# Side-chain choices in a minibinder for a bacterial (2Fe-2S)-binding protein

The target was a bacterial (2Fe-2S)-binding protein.

Target sequence: MRKIPLSFTLNGKSYEIEADPGARMIDVIRNDLELTGTKEGCGVGECGACTVIFNGDPVASCLLLAGQMQGADILTIEAMSELDLGHLLQDKFLEEDAVQCGFCTPGFVLVAYALLQKNPNVTREEIREAIAGNICRCTGYIPIVNAIEKTAEHLRDA

Starting binder sequence: RNIYEMVEEFLSRVKDSELQAHLRRHFYEIIERVIRRSSDERWQKRRVRRFLRIQRRVLEQMGLL

A model of the two together, with the target as the first chain:
């Protein structure tokens, strides 16, 4: 496959790489960039494990192409501990027992980050709607909703 | 309308012919995975509609649709 130069911002850093524009975005992130926090569960957009923030919106990276990274601003789970909101979310996930095996956690944290970045005044119903595209087989979802809600409450009180 | 027709209708609206070719190959790979995961045609169509919706959002954001 023909490789082309791609330029994008990922986790606040500028990248310029050679990649096949027809490759999957998740494979570039995991293999070329060695950022393995983004997980793949289904490969068809069902489970949400591959969620990244793409130009401010949560998207399934297994459904996107490397060529679509050109000029994009991307956040993966690796950036969350260095961002105030991302760090807070990770703390609340732990406090509320929303982390079990950890496989699904990156996707939920990133969906929650995008949600609360746009609107910290969210209801539990809005939280459930935002995470509806993510599957967790370990928790049962209530602890995840609680963690996101507690994060939102913290933001409003700050 | 079958899942291949849904995909080709979507692709016909993609302005950039090189991007369209990459997307066509990618969509057919996704369809292959969808078919391997389940023979339930209703489920298959829901999966295809979901990834087309995601692609529409991304392409519109980039001004390519």
């Amino acid at each position: 496959m023909r490789k082309i130069p791609l330029s994008f911002t990922l986790n606040g850093k500028s990248y310029e790489i050679e990649a096949d524009p027809g490759a999957r975005m998740i494979d570039v992130i995991r293999n070329d960039l060695e950022l393995t926090g983004t997980k793949e569960g289904c490969g068809v957009g069902e489970c949400g494990a591959c969620t990244v923030i793409f130009n401010g919106d949560p998207v399934a990276s297994c459904l996107l192409l490397a060529g679509q990274m050109q000029g994009a601003d991307i956040l993966t789970i690796e950036a969350m501990s260095e961002l105030d909101l991302g760090h807070l979310l990770q703390d609340k996930f732990l406090e509320e027992d929303a982390v079990q095996c950890g496989f699904c956690t990156p996707g939920f944290v990133l969906v929650a980050y995008a949600l609360l970045q746009k609107n910290p005044n969210v209801t539990r119903e809005e939280i459930r709607e935002a995470i509806a595209g993510n599957i967790c087989r370990c928790t049962g979802y209530i602890p995840i909703v609680n963690a996101i809600e507690k994060t939102a409450e913290h933001l409003r009180d700050a | 309308r079958n899942i291949y027709e849904m995909v080709e209708e979507f692709l016909s609206r993609v302005k950039d012919s090189e991007l369209q070719a990459h997307l066509r190959r990618h969509f057919y790979e996704i369809i292959e995975r969808v078919i391997r995961r389940s023979s339930d045609e209703r489920w298959q169509k829901r999966r295809v509609r979901r990834f087309l919706r995601i692609q529409r959002r991304v392409l519109e954001q980039m001004g390519l649709l």

All structures and effects on binding described here were computed, not measured.

## The Glu46 loop and the Leu63–Leu65 patch

Round 1 made Trp43→Tyr in binder helix 3, where tryptophan only grazed target Glu46. Incorporating it was predicted to boost affinity, and the variant became the parent, the design on which further mutations were made. Tyrosine lay against Glu46 and hydrogen-bonded to it, suggesting that its hydroxyl suited this acidic loop residue.

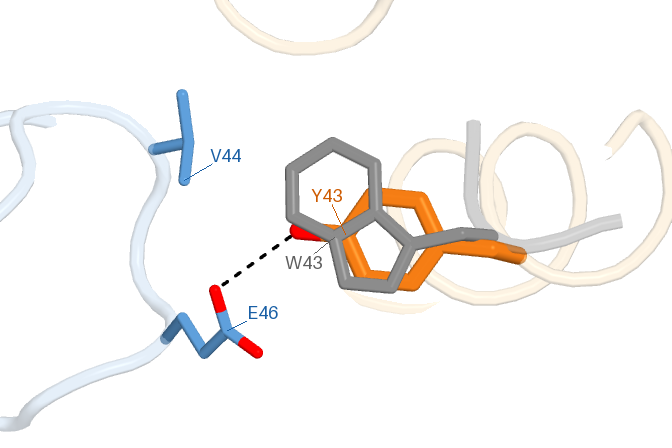
Trp43→Tyr beside target Val44 and Glu46, with the old side chain gray, the new one orange and target residues blue. Here and below, any dashes link polar atoms that lie close in one sampled model; the text goes by what most predictions agree on, which may be fewer bonds.

Round 2 made Leu23→Arg in helix 2, where leucine rested on target Leu65. Relative to the parent, predicted binding deteriorated sharply. The variant could not be placed reliably, perhaps because a charged group fitted poorly against this nonpolar patch.

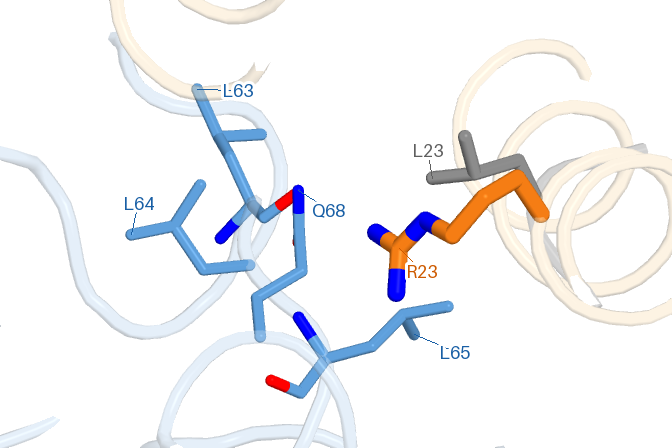
Leu23→Arg, overlaid on the parent's pose, near target Leu63, Leu64 and Leu65.

Round 3 combined Tyr43→Asn + Gln55→Tyr in helix 3. Tyr43 had engaged target Glu46, while Gln55 hydrogen-bonded to target Gln68 and the Leu63 backbone. The predicted consequence was weakened binding. Tyr55 kept both bonds, but Asn43 made no lasting contact. Losing the bond to Glu46 was a plausible cause, although the two effects could not be separated.

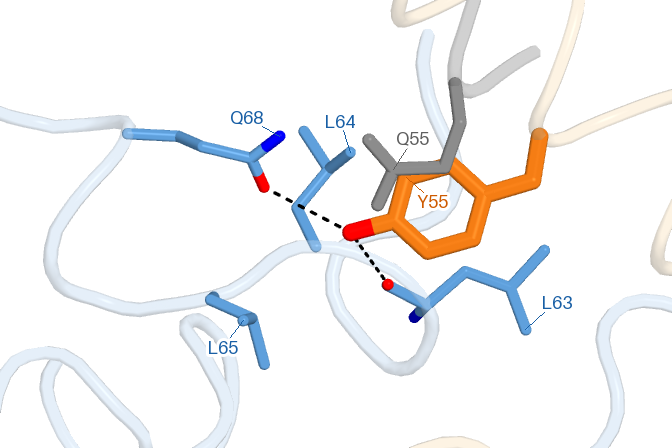
Gln55→Tyr beside target Leu63, Leu64 and Gln68.

## Helix 2 against Val44

Round 4 paired Ile30→Thr + Arg37→Leu. Ile30 had touched target Leu63, while Arg37 lay on target Val44 and formed a salt bridge with Glu46. With these mutations, computed affinity rose, and the variant became the parent. Both new side chains met Val44. Better packing there may have outweighed the lost salt bridge, but neither mutation could be credited alone.

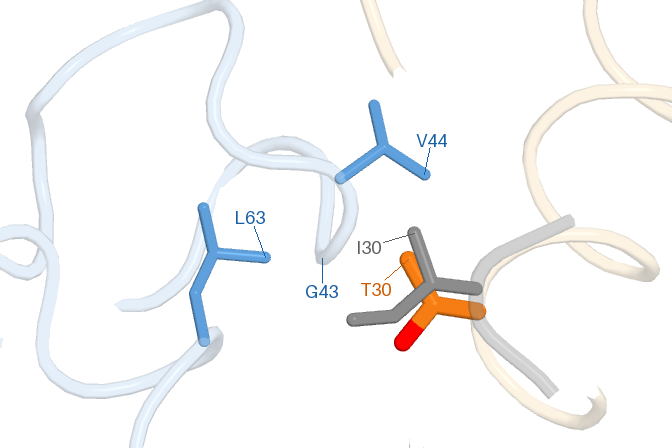
Ile30→Thr near target Gly43, Val44 and Leu63.

Round 5 built the Val34→Asn variant, changing another neighbor of target Val44. It was predicted to bind about as well as the parent and was not kept. Asparagine still touched Val44, so this position appeared to tolerate a small polar residue.

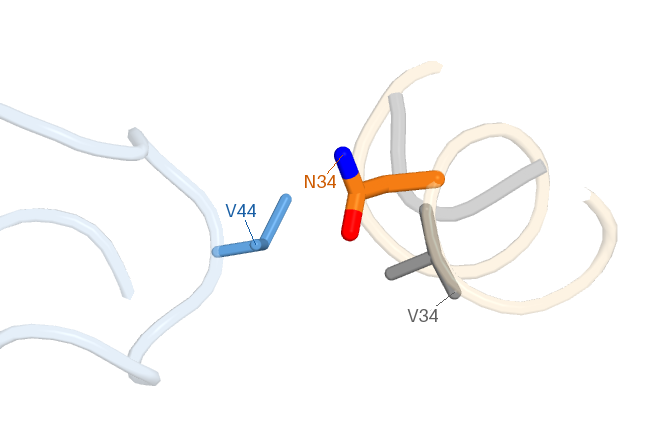
Val34→Asn beside target Val44.

## The end of helix 3 near Gln68 and Asp57

Round 6 made Leu59→Glu, where leucine only brushed target Gln68. The mutation greatly weakened predicted binding. Glutamate gained a hydrogen bond to Gln68, while binder His26 lost one to the target's Cys62 backbone. Leucine may have supported the binder's own packing in a way that a charged residue could not.

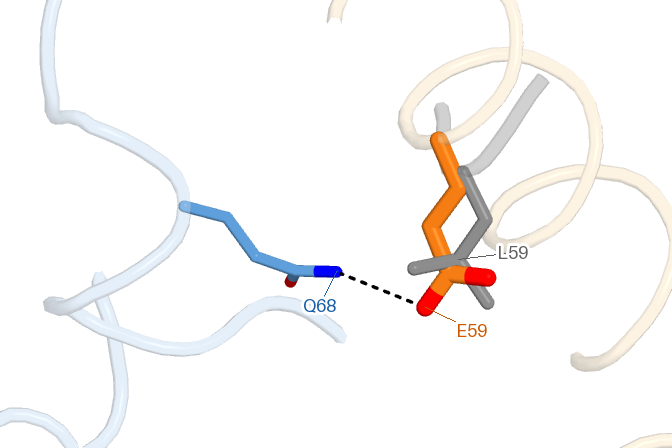
Leu59→Glu beside target Gln68.

Round 7 made Gln61→Phe, replacing a hydrogen-bond partner of target Asp57. Incorporating it was predicted to reduce affinity severely. The ring leaned on target Asn55 but offered the aspartate no donor, which probably explained the loss.

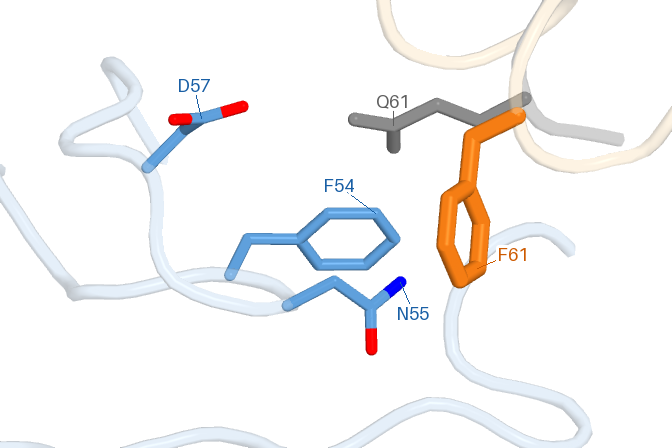
Gln61→Phe among target Phe54, Asn55 and Asp57.

Round 8 combined Arg25→Ser + Gln61→Val. Arg25, in helix 2, had skimmed target Met1, and Gln61 had bonded to target Asp57. Modelled binding deteriorated greatly relative to the parent, and no dependable pose emerged. This fitted a need for a polar residue at position 61, though Ser25 may have contributed.

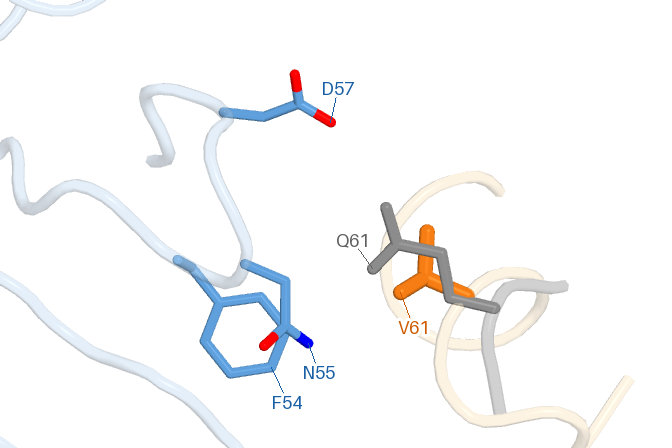
Gln61→Val, overlaid on the parent's pose, near target Phe54, Asn55 and Asp57.

## Helix 2 beside Arg24

Round 9 made Arg33→Ser, removing a positive charge close to target Arg24. The computed consequence was weaker binding. Serine scarcely reached target Val44. Relieving repulsion would ordinarily help, so these contacts did not explain the result.

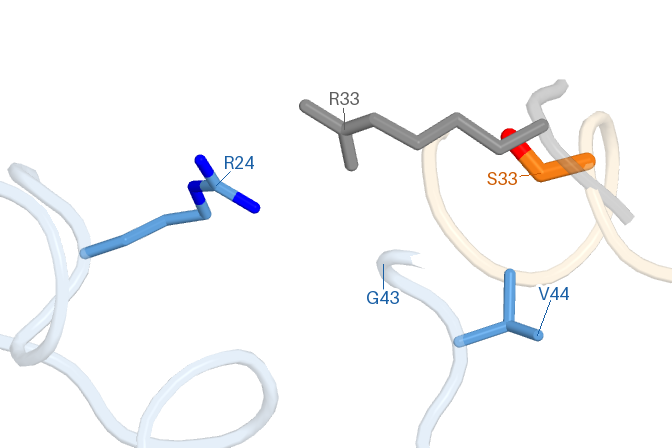
Arg33→Ser near target Arg24, Gly43 and Val44.

Round 10 made His26→Tyr. Histidine had nestled among target Arg24, Leu63 and Leu65, hydrogen-bonding to the backbone of Cys62 and Leu63. With tyrosine, predicted affinity fell steeply, and the binder's placement became uncertain. The larger ring probably could not reproduce histidine's fit and bonding geometry.

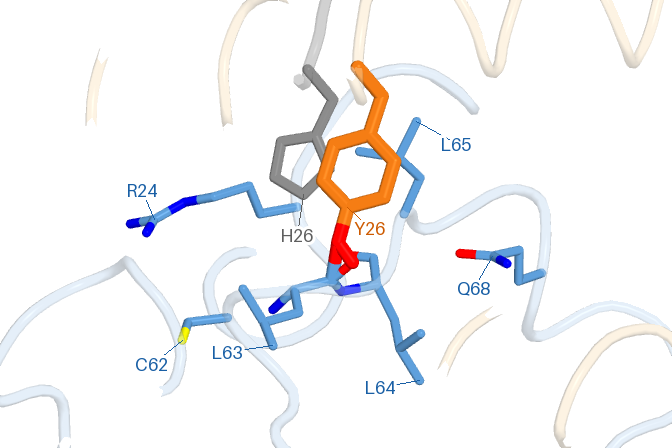
His26→Tyr among target Arg24, Cys62, Leu63 and Leu65.

## Around the acidic residues Glu46 and Asp57

Round 11 built Tyr43→Trp + Arg57→Ala in helix 3. Tyr43 had bonded to target Glu46, while Arg57 lightly touched target Asp57 and Pro58. The variant was predicted to be the weaker binder. Tryptophan met Glu46 without a hydrogen bond, and alanine made no stable contact. This agreed with round 1, although alanine's share remained unknown.

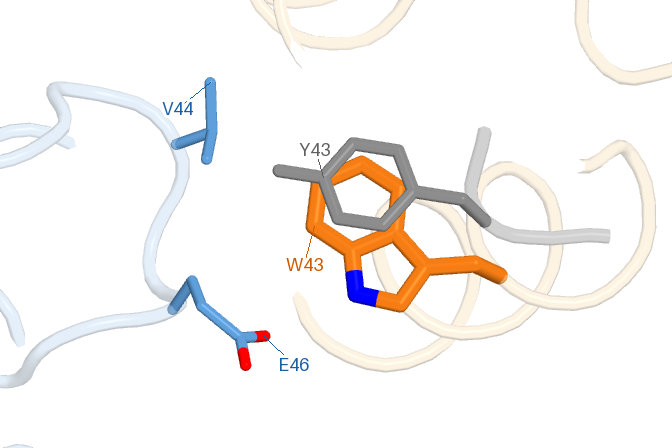
Tyr43→Trp beside target Val44 and Glu46.

Round 12 paired Leu37→Arg + Arg57→Ile. Leu37 had rested on target Val44, and Arg57 had grazed target Asp57 and Pro58. The pair improved predicted binding and was carried forward. Arg37 regained its salt bridge to target Glu46 while still touching Val44, Ile57 settled against Asp57, and binder Ile54 picked up target Val59 and Leu63. Charge pairing, closer packing or both could have been responsible.

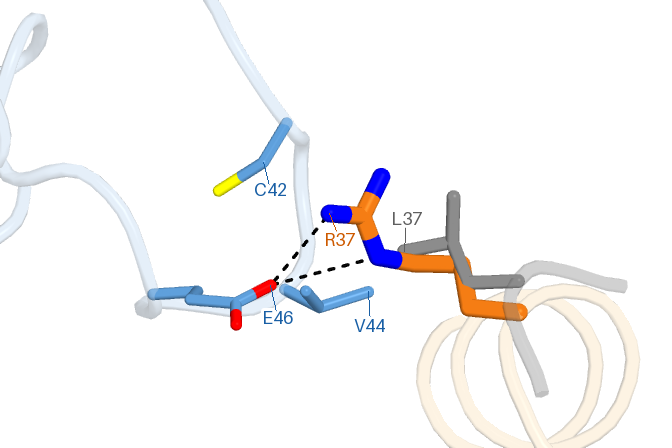
Leu37→Arg near target Cys42, Val44 and Glu46.

Round 13 made Arg47→Asn in helix 3, where arginine lay against target Glu46 and hydrogen-bonded to the Gly45 backbone. Incorporating it was predicted to leave affinity about the same, and the parent was retained. Asparagine made only glancing contact with target Val44 and Glu46, suggesting that arginine's interactions were dispensable here.

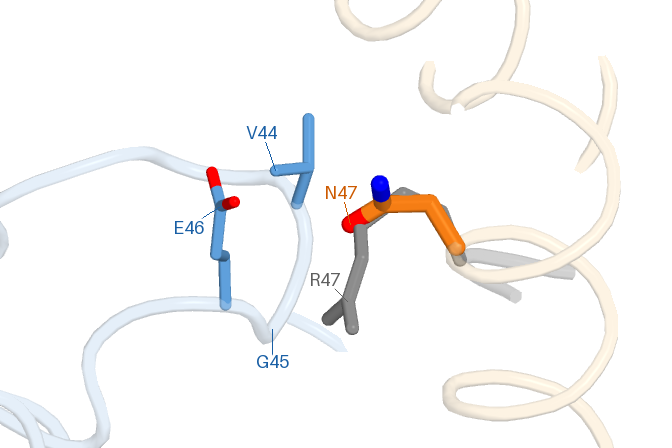
Arg47→Asn beside target Val44, Gly45 and Glu46.

## Helix 3 across Leu63 and Gln68

Round 14 made Phe51→Leu, where the ring pressed on target Leu63. Relative to the parent, modelled binding improved, and the mutation was kept. Leucine preserved that contact, while binder Arg33, Arg47 and Arg50 gained packing against target Gly43, Val44 and Gly45, respectively. Although some other contacts were lost, the smaller side chain may have let the helices settle better on this loop.

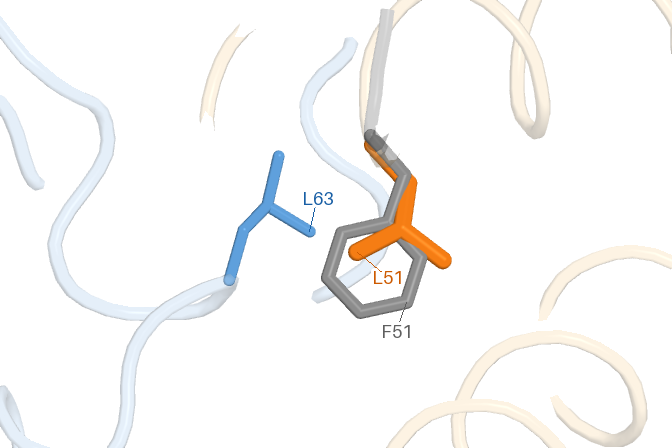
Phe51→Leu beside target Leu63.

Round 15 combined Arg47→Lys + Gln55→Arg. Arg47 had contacted the target's Val44–Glu46 loop, while Gln55 touched target Leu64 and bonded to Gln68 and the Leu63 backbone. The predicted consequence was much weaker binding, with no trustworthy pose. Because position 47 had tolerated asparagine, a long, charged residue at 55 was the likelier cause, though it was not tested alone.

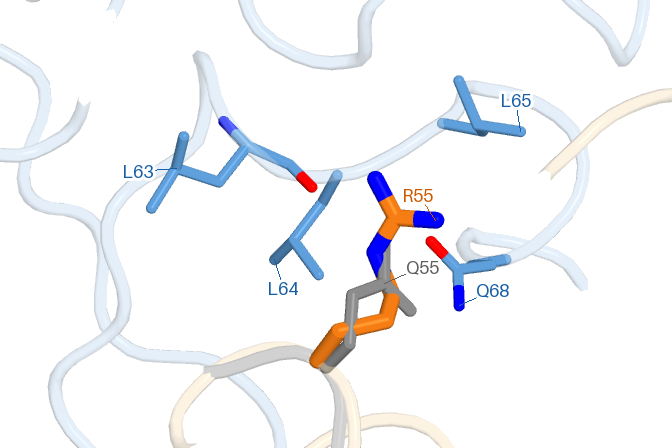
Gln55→Arg, overlaid on the parent's pose, near target Leu63, Leu64 and Gln68.

Round 16 made Leu59→Lys, at the fringe of target Gln68. With lysine, expected affinity fell. It found no steady partner, and binder Gln55, Gln61 and Met62 each lost a contact. Both charges had now fared poorly, supporting a structural role for the nonpolar leucine.

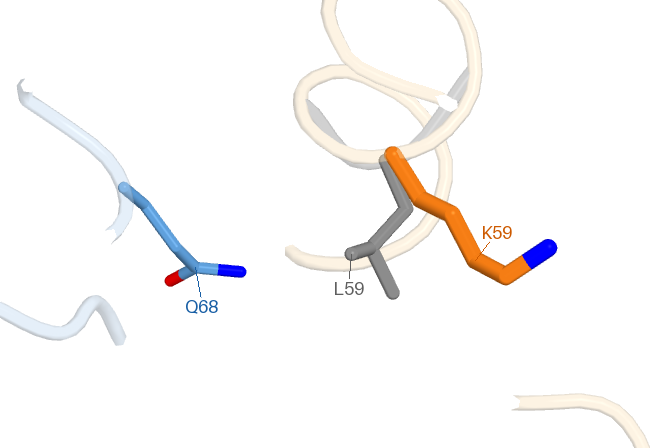
Leu59→Lys near target Gln68.

Round 17 built the Ile54→His variant, replacing a side chain that covered target Val59, Leu63 and Leu64. It was predicted to be neither clearly stronger nor weaker, so isoleucine stayed. Histidine kept Val59 and Leu63, lost Leu64 and hydrogen-bonded to the target's Ala60 backbone, apparently an even trade.

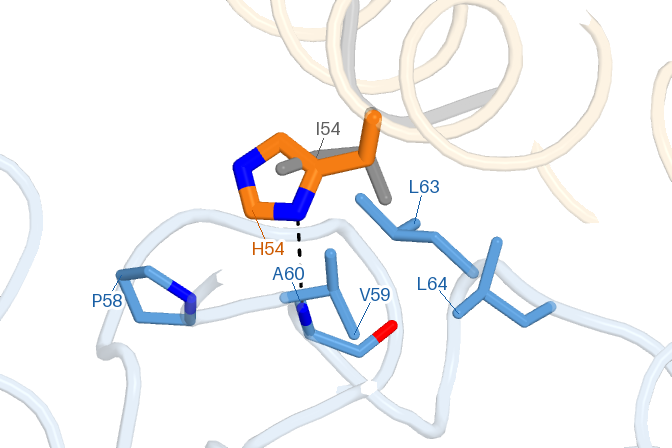
Ile54→His among target Val59, Ala60, Leu63 and Leu64.

Round 18 made Gln55→Met, replacing the amide that bonded to target Gln68 and the Leu63 backbone. The mutation greatly weakened computed binding. Methionine lay against target Leu64 and Gln68 but made neither bond, suggesting that packing alone was insufficient here.

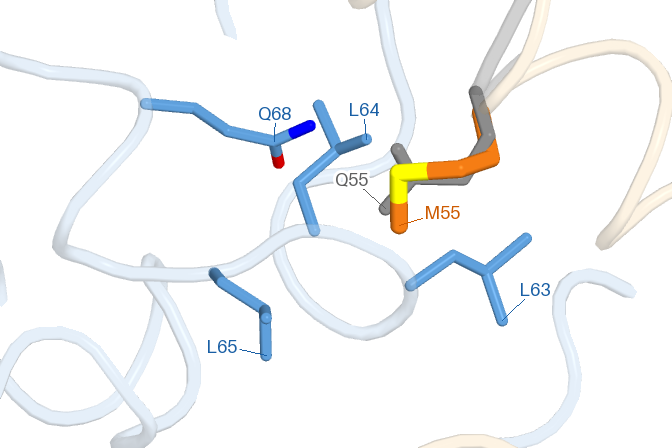
Gln55→Met beside target Leu63, Leu64 and Gln68.

Round 19 combined Leu23→Arg + Gln55→Tyr. Leu23 had touched target Leu65, and Gln55 had engaged target Leu63, Leu64 and Gln68. Incorporating both was predicted to reduce affinity drastically, and no reliable complex emerged. Arg23 alone had done similar harm in round 2 and could have accounted for this result.

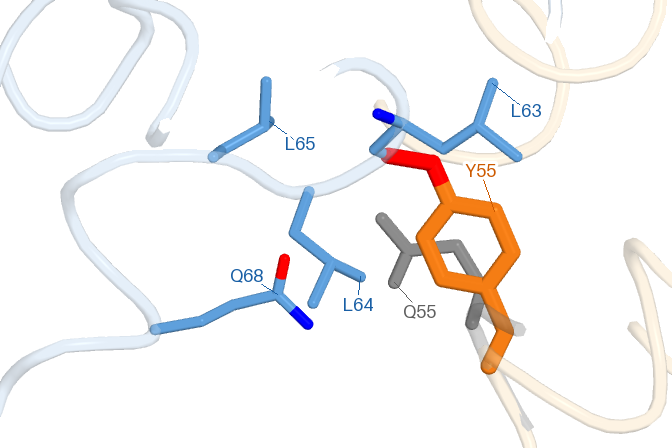
Gln55→Tyr near target Leu63, Leu64, Leu65 and Gln68.

## The interface as a whole

The best design was the variant from round 14, predicted to bind far better than the start. It carried Ile30→Thr + Trp43→Tyr + Phe51→Leu + Arg57→Ile.

Final binder sequence: RNIYEMVEEFLSRVKDSELQAHLRRHFYETIERVIRRSSDERYQKRRVRRLLRIQRIVLEQMGLL

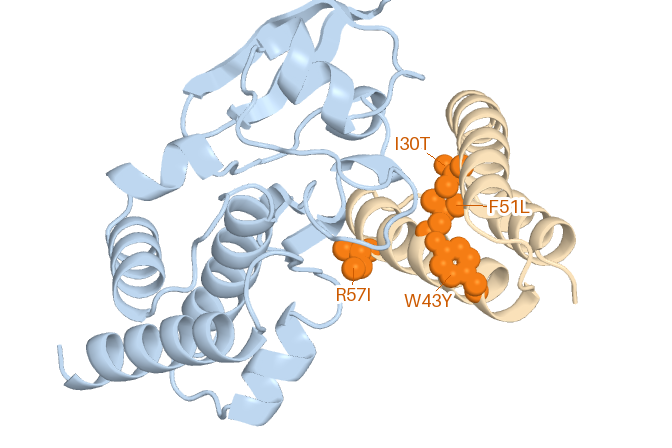
The final complex, with the target pale blue, the binder pale orange and side chains that differ from the start as orange spheres.

Over the target's Leu63–Leu65 patch, the predictions favored nonpolar binder residues: leucine at 23, leucine rather than phenylalanine at 51, and isoleucine at 54, where histidine was also tolerated. Alongside these, they favored His26 and Gln55, whose polar groups reached the target backbone.

On either side, they favored partners for the target's acids: Tyr43 and Arg37 for Glu46, and Gln61 for Asp57. Thr30, Arg37 and Ile57 were supported only as members of paired mutations, while positions 34 and 47 accepted asparagine with little change.

The predictions argued against charge at binder positions 23 and 59, a larger ring at 26, shortening Arg33 to serine, and exchanging the amides at 55 or 61 for nonpolar side chains.